# Mutating a minibinder against a Conexibacter cyclase/dehydrase

The starting design was a 67-residue minibinder, two helices joined by an aspartate-rich loop, set against a largely helical site on a cyclase/dehydrase from Conexibacter. All structures and changes in binding described here were computed, and none was measured.

Target sequence: MGVARAAAELRGTAAEVERRWAEPESWPAFVDGFERVVELDPAWPAVGARLVWESVPGGRGRVVEKVLRHEPGAELVTDVEDSQLSGMQRLAFASSASAALTGHVDVELELEYALAGRGPFMLLADPLFVRRALRDSLRRTLQRLGAELGG

Starting design: DLEQKIYLARLAYEGAISFFFGDDDDDDDDDDLDDDDLEELKAKYFGSYLAIKRILAELEAEYRAQQ

Folding the sequences together gives this model.
């Protein structure tokens, strides 16, 4: 079980960021490794709503997300499961007084994860390196989202 | 599964490259490490990096041979 985390100060509001996450058809522009939506519950992102998406080739395959919690303007938490990992992803917002005054919002992505498989090969997948790679992936998502919002 | 092994090896390899040769402008996870402790950790895990690099190359060659 590991935790990968990334944070960024993005131009915009929590509502604008949350809207992008509420519209998975827009995710290919910024979510790292995301190729396309396969299935989307029309209630997304209501609690219990499901999303199935396909990763880019060589990635995670089909990923199933299910909303566990959604506090509008504060956080969106989903259960995430695919053939490579399982876990819980959290999108969270904070607005410092200084960020709000300049039209910015602090955004955090966190992935708590467990890698699939328990064979001897998993012993070679060093937790330090895997966690860093996943953090770097979350950072790329936030960087791309920032470009989408304010360029 | 060969594709799963390749994915995990690539993920570990990318993380290792980032750890050893990436920018050091962070991190929350490294807050408790000074420069001497970080150098000890790098020395400790360099063998793991080399093993991952070799294993990934072998897996990719095997995958290519199946194509």
């Amino acid at each position: 079980m590991g935790v990968a985390r990334a944070a960024a100060e993005l131009r915009g509001t929590a509502a604008e960021v949350e809207r992008r996450w509420a519209e998975p058809e827009s995710w290919p522009a910024f979510v790292d490794g995301f190729e396309r939506v396969v299935e989307l519950d029309p209630a997304w992102p209501a609690v219990g709503a499901r999303l199935v998406w396909e990763s880019v080739p060589g990635g995670r395959g089909r990923v199933v997300e299910k909303v566990l919690r959604h506090e509008p303007g504060a956080e969106l938490v989903t259960d995430v499961e695919d053939s490579q990992l399982s876990g819980m992803q959290r999108l969270a917002f904070a607005s410092s007084a200084s960020a709000a005054l300049t039209g910015h919002v602090d955004v955090e992505l966190e992935l708590e994860y467990a890698l699939a498989g328990r064979g001897p090969f998993m012993l070679l997948a060093d937790p330090l390196f895997v966690r860093r790679a996943l953090r770097d992936s979350l950072r790329r998502t936030l960087q791309r989202l920032g470009a989408e919002l304010g360029g | 599964d060969l594709e799963q092994k390749i994915y995990l090896a690539r993920l570990a390899y990318e993380g290792a490259i980032s750890f050893f040769f990436g920018d050091d402008d962070d991190d929350d996870d490294d807050d408790d490490l000074d420069d001497d402790d970080l150098e000890e950790l790098k020395a400790k895990y360099f063998g793991s990096y080399l093993a991952i690099k070799r294993i990934l190359a072998e897996l990719e060659a095997e995958y290519r041979a199946q194509q």

The binder's first helix supplied much of the interface. Its Leu8 lay against target Phe121 and Met122, its Leu11 against target Val130, Ala133 and Leu134, and its Ala16, Phe19 and Phe20 around target Phe129. Binder Ser18 hydrogen-bonded to target Arg132 and Asp136. The acidic loop formed salt bridges with target Arg131, Arg132 and Arg139, while the second helix ran back along the hydrophobic patch. Each mutant was built on the running best and compared with it.

## A16G/I52V

Binder Ala16 in the first helix and Ile52 in the second both rested on target Phe129. With both shortened, the score was essentially unchanged, and the starting design remained the running best.

Gly16 and Val52 only grazed that ring, while binder Ser48 came into contact with it. Binder Phe19 lost target Phe129, and binder Leu59 lost target Phe121. The surface seemed able to accommodate slightly smaller side chains, without profiting from them.

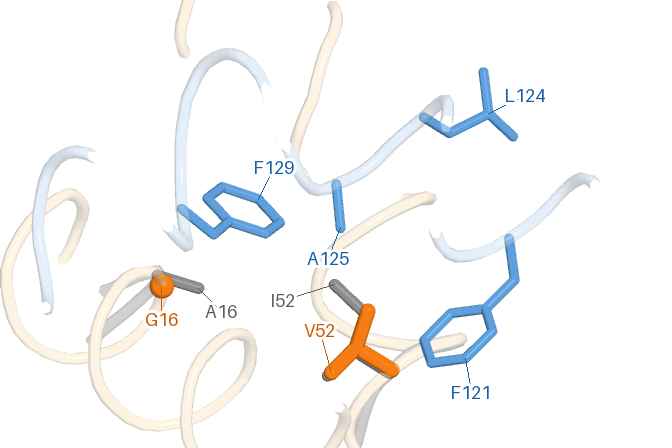
A16G and I52V near target Phe121, Leu124, Ala125 and Phe129, with old side chains in gray, new ones in orange and target residues in blue. Throughout, dashed lines are the polar contacts of just the one model drawn; the text counts only contacts that most of the models share.

## D26Y/L59P

Asp26 in the binder's loop formed a salt bridge with target Arg139, and Leu59 in its second helix touched target Phe121. The mutant came out about level by the score and was not kept.

Tyr26 merely brushed target Arg135, and Pro59 had no lasting contact. On the first helix, Lys5 and Leu8 left target Phe121, but Ile6 met it and Ala9 reached target Leu124. These gains may have offset the lost charge pair and proline's usual cost in a helix.

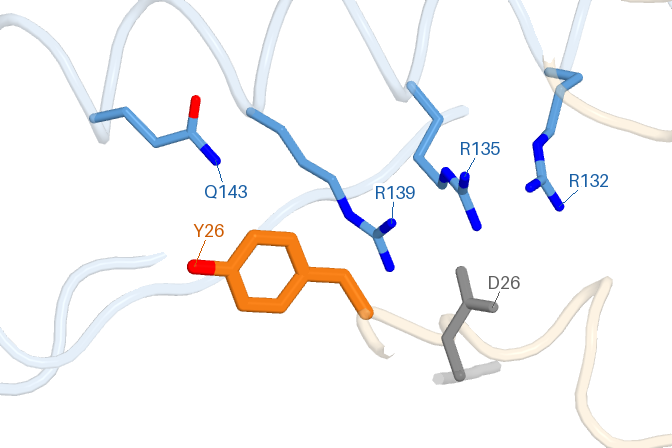
D26Y with target Arg132, Arg135, Arg139 and Gln143.

## S18N/I55F

Binder Ser18 hydrogen-bonded to target Arg132 and Asp136, while Ile55 in the second helix leaned on target Leu124. The modelled interface deteriorated sharply, and both mutations were discarded.

The binder could no longer be placed reliably, so there were no new contacts to interpret. Asparagine may have been too long for serine's hydrogen-bond geometry, or phenylalanine too bulky for its site, but neither was tested alone.

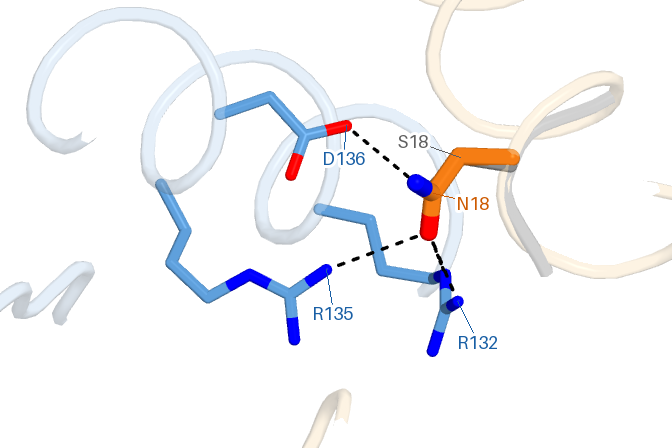
S18N with target Arg132, Arg135 and Asp136.

## A9Y

Ala9, on the binder's first helix, made only glancing contact with target Phe121. Tyrosine here was expected to leave affinity much as it was, so alanine stayed.

The new ring lay against target Phe121 and Met122. However, binder Lys5 and Leu59 lost their contacts with that phenylalanine, and binder Asp26 lost its salt bridge to target Arg139. The tyrosine apparently traded one set of interactions for another.

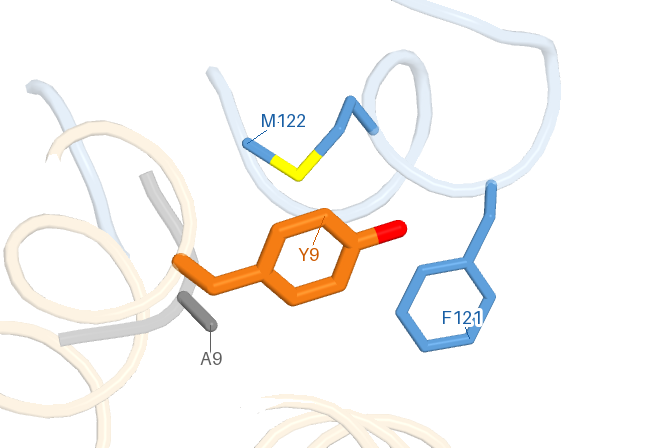
A9Y beside target Phe121 and Met122.

## G15F

Binder Gly15, in the first helix, lightly touched target Phe129, Arg132 and Ala133. By the score, the phenylalanine mutant was far inferior, and it was dropped.

No dependable bound arrangement emerged. Glycine probably allowed the two helical surfaces to approach closely, leaving no room for an aromatic ring.

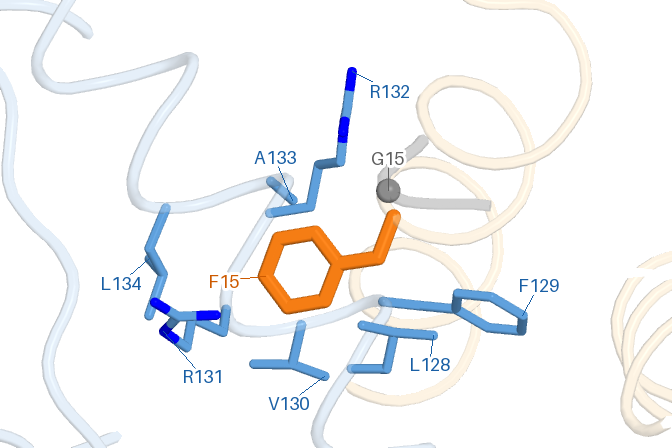
G15F laid onto the earlier design's pose, with target residues Leu128 through Leu134.

## A12T

About a turn earlier in the same helix, binder Ala12 skimmed target Phe129 and Val130. With threonine, the modelled interface improved, and this mutant became the running best.

Thr12 settled against target Ala125 and Phe129, although binder Ile52 lost its contact with the latter. The small branched side chain likely filled space that alanine had left open.

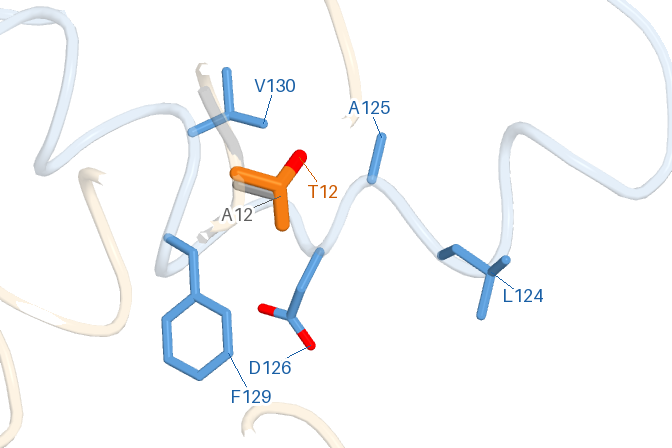
A12T with target Leu124, Ala125, Asp126, Phe129 and Val130.

## S48K

In the running best, Ser48 of the binder's second helix sat against target Phe129. Replacing it with lysine was expected to enhance affinity, and S48K was carried forward alongside A12T.

Lys48 kept the contact with target Phe129 and added a salt bridge to target Asp126. Lysine plausibly suited this spot because its hydrocarbon stem could lie along the ring while its charged tip reached the carboxylate.

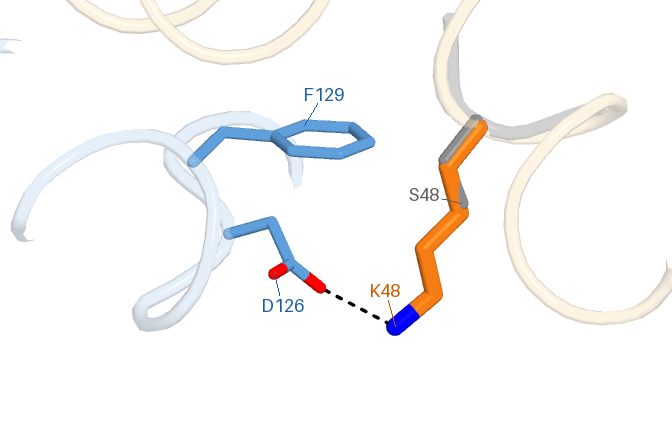
S48K with target Asp126 and Phe129.

## D29A

Binder Asp29, in the loop, had paired with target Arg131 at the start but had no stable partner in the running best. Alanine made no appreciable difference to the score and was not adopted.

Ala29 also stayed free of the target, while binder Asp28 formed a salt bridge with target Arg131. Neighbouring aspartates in this loop could probably stand in for one another.

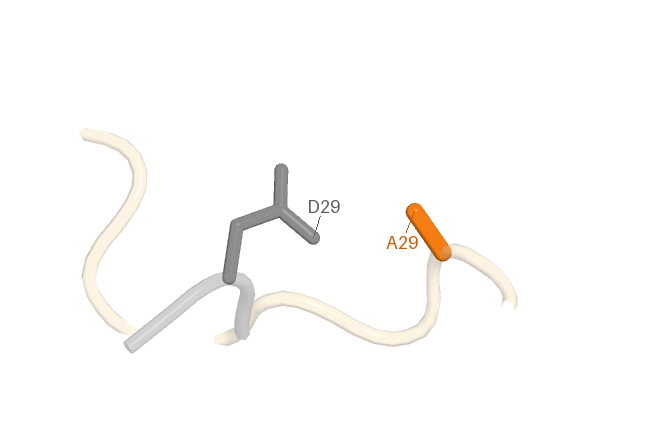
D29A with the old binder laid onto the new pose and no target residue near enough to be drawn.

## F20L/D30L

Binder Phe20, late in the first helix, touched target Phe129, whereas Asp30 in the loop had no persistent contact. This mutant was superior by the score and took over as the running best.

Leu20 had no steady hold on the target, and Leu30 only brushed target Arg132. Elsewhere, binder Asp23 gained a backbone hydrogen bond with that arginine, binder Phe19 lost contact with it, and binder Lys48 fitted more closely against target Asp126. The benefit may have come indirectly, from a resettled loop, and could not be assigned to either mutation.

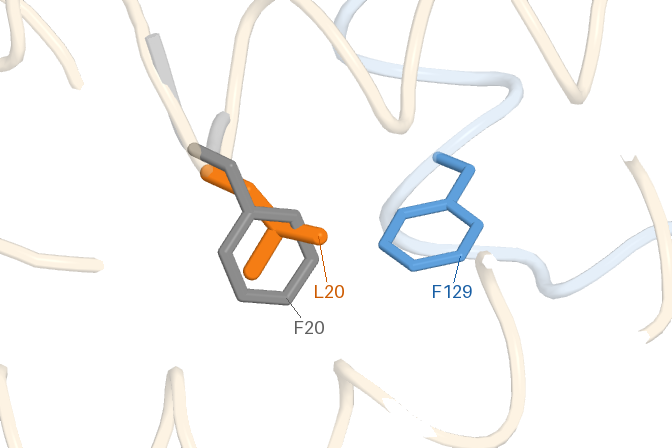
F20L with target Phe129.

## A16L

The methyl group of binder Ala16 lay against target Phe129. Enlarging it to leucine was expected to reduce affinity greatly, and the running best stood.

Leu16 still touched the ring, but binder Leu8 lost target Phe121 and Met122, and binder Thr12 lost target Ala125. New hydrogen bonds from binder Arg10 and Thr12 to the target backbone did not compensate. Since glycine had been tolerated here, the likely trouble was excess bulk shifting the first helix.

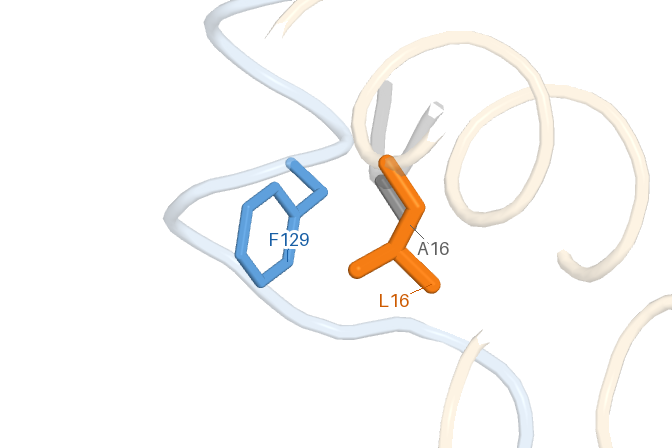
A16L beside target Phe129.

## L8F/T12Y/D27K

Binder Leu8 nestled among target Leu115, Phe121, Met122 and Ala125, and binder Thr12 touched target Ala125 and Phe129. In the loop, Asp27 formed salt bridges with target Arg131 and Arg132. The modelled interface deteriorated, and none of these mutations was kept.

Phe8 shifted toward target Gln84, Gly119 and Pro120, Tyr12 met target Phe121, Ala125 and Val130, and Lys27 found no regular partner. The larger rings may have displaced the helix, and lysine was probably repelled by the arginines, but these effects were not separated.

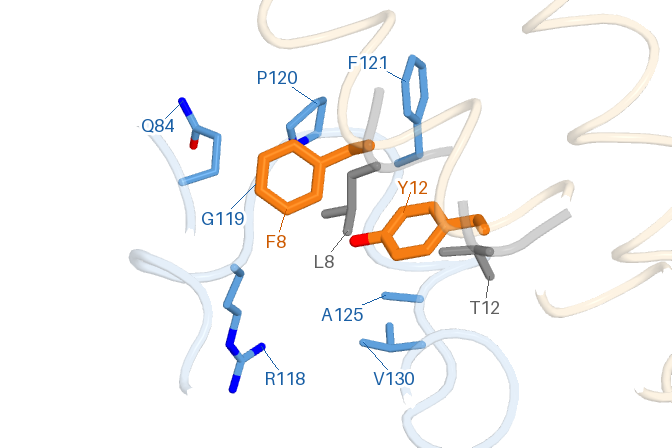
L8F and T12Y with target residues including Gln84, Pro120, Phe121, Ala125 and Val130.

## T12A/L30D

This mutant restored two starting residues, replacing binder Thr12, which touched target Ala125 and Phe129, and binder Leu30, which grazed target Arg132. It proved inferior by the score, so threonine and leucine remained.

Ala12 made only faint contacts, and Asp30 made none that lasted. Binder Asp23 also lost its backbone hydrogen bond with target Arg132. The result agreed with the earlier gain from A12T alone, though the loop mutation may have contributed.

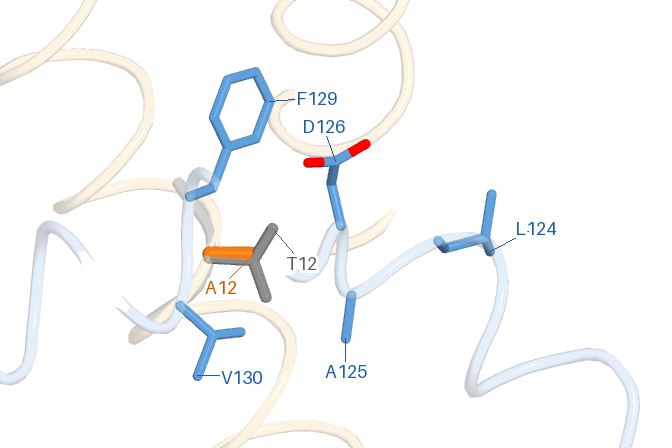
T12A with target Leu124, Ala125, Asp126, Phe129 and Val130.

## I52Q

By this point, Ile52 in the binder's second helix had just a marginal contact with target Leu124. Glutamine was expected to reduce affinity and was rejected.

Gln52 touched the same residue just as lightly, and binder Lys48 lost its close packing with target Asp126. These small changes explained little. Valine had been tolerated in A16G/I52V, so a nonpolar side chain here may have helped to support the binder's helices.

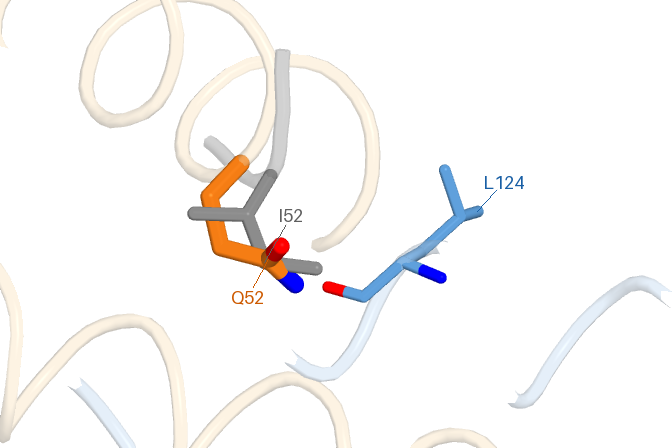
I52Q near target Leu124.

## Q4D/D24V/D29A

Binder Gln4, early in the first helix, hydrogen-bonded to the backbone of target Ser83. In the loop of the running best, Asp24 paired with target Arg132, and Asp29 was again paired with target Arg131. The modelled interface improved, making this mutant the running best.

Asp4 hydrogen-bonded to target Ser83, while Val24 and Ala29 only skimmed the arginines. Binder Tyr7 left target Gly59 and hydrogen-bonded to target Asp82, and binder Arg10 bonded to the backbone of target Gly58. These polar contacts may have outweighed the lost salt bridges. D29A alone had been neutral in an earlier background, but no single mutation could be credited here.

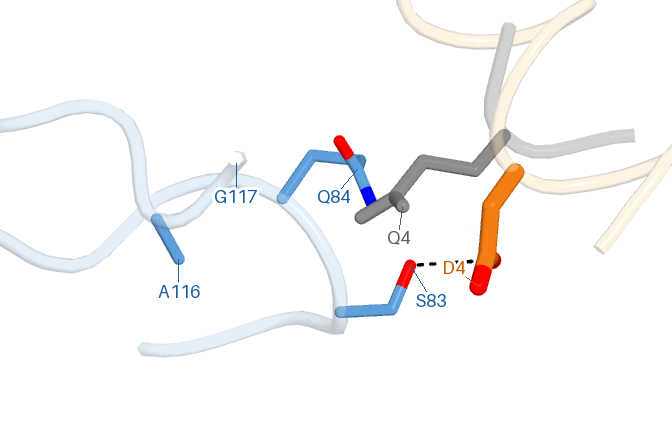
Q4D with target Ser83, Gln84, Ala116 and Gly117.

## Y45W

Tyr45, on the binder's second helix, lay across target Asp126, Leu128 and Phe129. Tryptophan left the design markedly inferior by the score, and tyrosine was retained.

Of those partners, Trp45 kept only Phe129. Binder Lys48 packed less closely with target Asp126, and binder Asp27 lost its salt bridge to target Arg135, although binder Asp26 gained one to target Arg132. The larger indole probably could not fit the surface that tyrosine had covered.

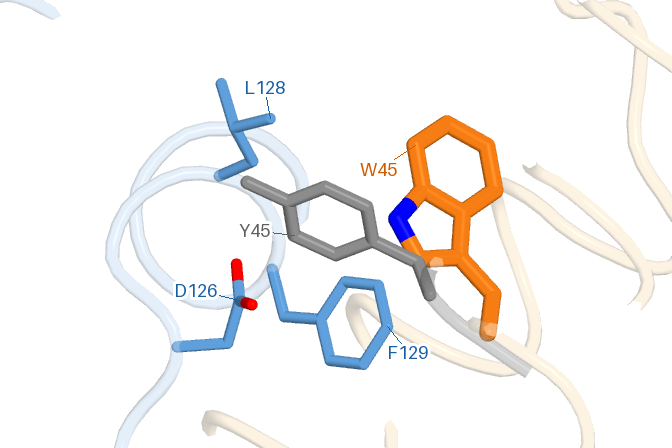
Y45W with target Asp126, Leu128 and Phe129.

## F19V

Binder Phe19, in the first helix, contacted target Leu128, Phe129 and Arg132. With valine, predicted affinity hardly moved, and the running best was left as it was.

Val19 reached the same residues, though binder Asp27 lost its salt bridge to target Arg135. A smaller hydrophobic side chain seemed sufficient here.

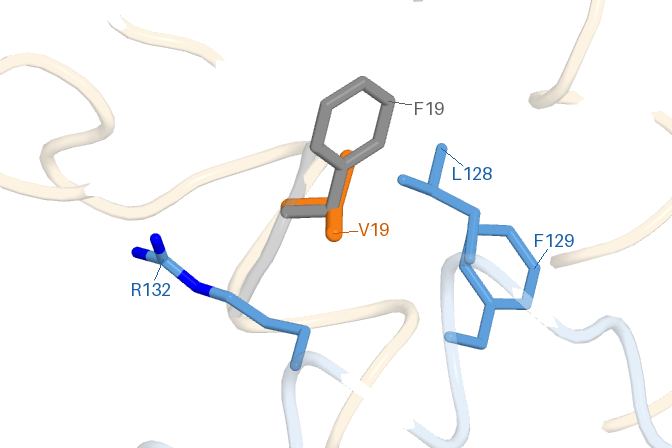
F19V with target Leu128, Phe129 and Arg132.

## The final design

The best design overall was Q4D/A12T/F20L/D24V/D29A/D30L/S48K. It was far superior to the start by the score, and its interface was predicted with confidence.

Final sequence: DLEDKIYLARLTYEGAISFLFGDVDDDDALDDLDDDDLEELKAKYFGKYLAIKRILAELEAEYRAQQ

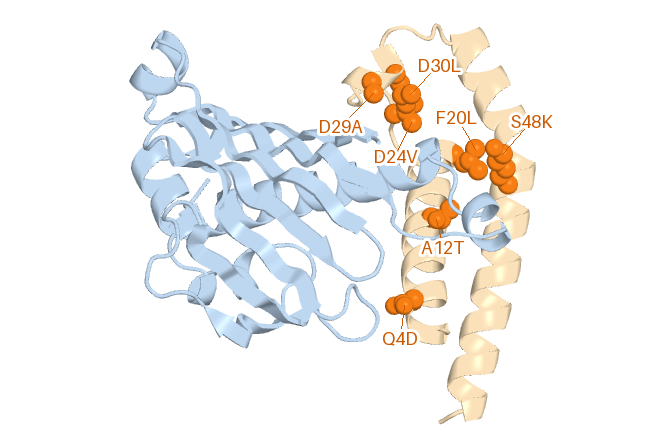
The final complex, with the target in pale blue, the binder in pale orange and side chains that differ from the start as orange spheres.

## What this target wants from a binder

The predictions favored a closely fitted first helix along the target's hydrophobic patch from Phe121 to Leu134. Binder Leu8 and Leu11 provided nonpolar contact, threonine suited position 12, and either phenylalanine or valine served at 19. Positions 15 and 16 did best when small. On the second helix, the predictions favored Tyr45 and Lys48 beside target Asp126 and Phe129, with a nonpolar residue at 52.

Polar contacts bordered this patch in the final model. Binder Asp4, Tyr7 and Arg10 hydrogen-bonded to target Ser83, Asp82 and Gly58, respectively, and binder Ser18 to target Arg132 and Asp136. Binder Asp26 and Asp27 paired with the target's arginine cluster, while loop positions 24, 29 and 30 did not need to be acidic.

The predictions argued most clearly against bulk at binder positions 15 and 16 and tryptophan at 45, and also against glutamine at 52. S18N/I55F and L8F/T12Y/D27K were disfavored as combinations, with the share of each mutation unresolved.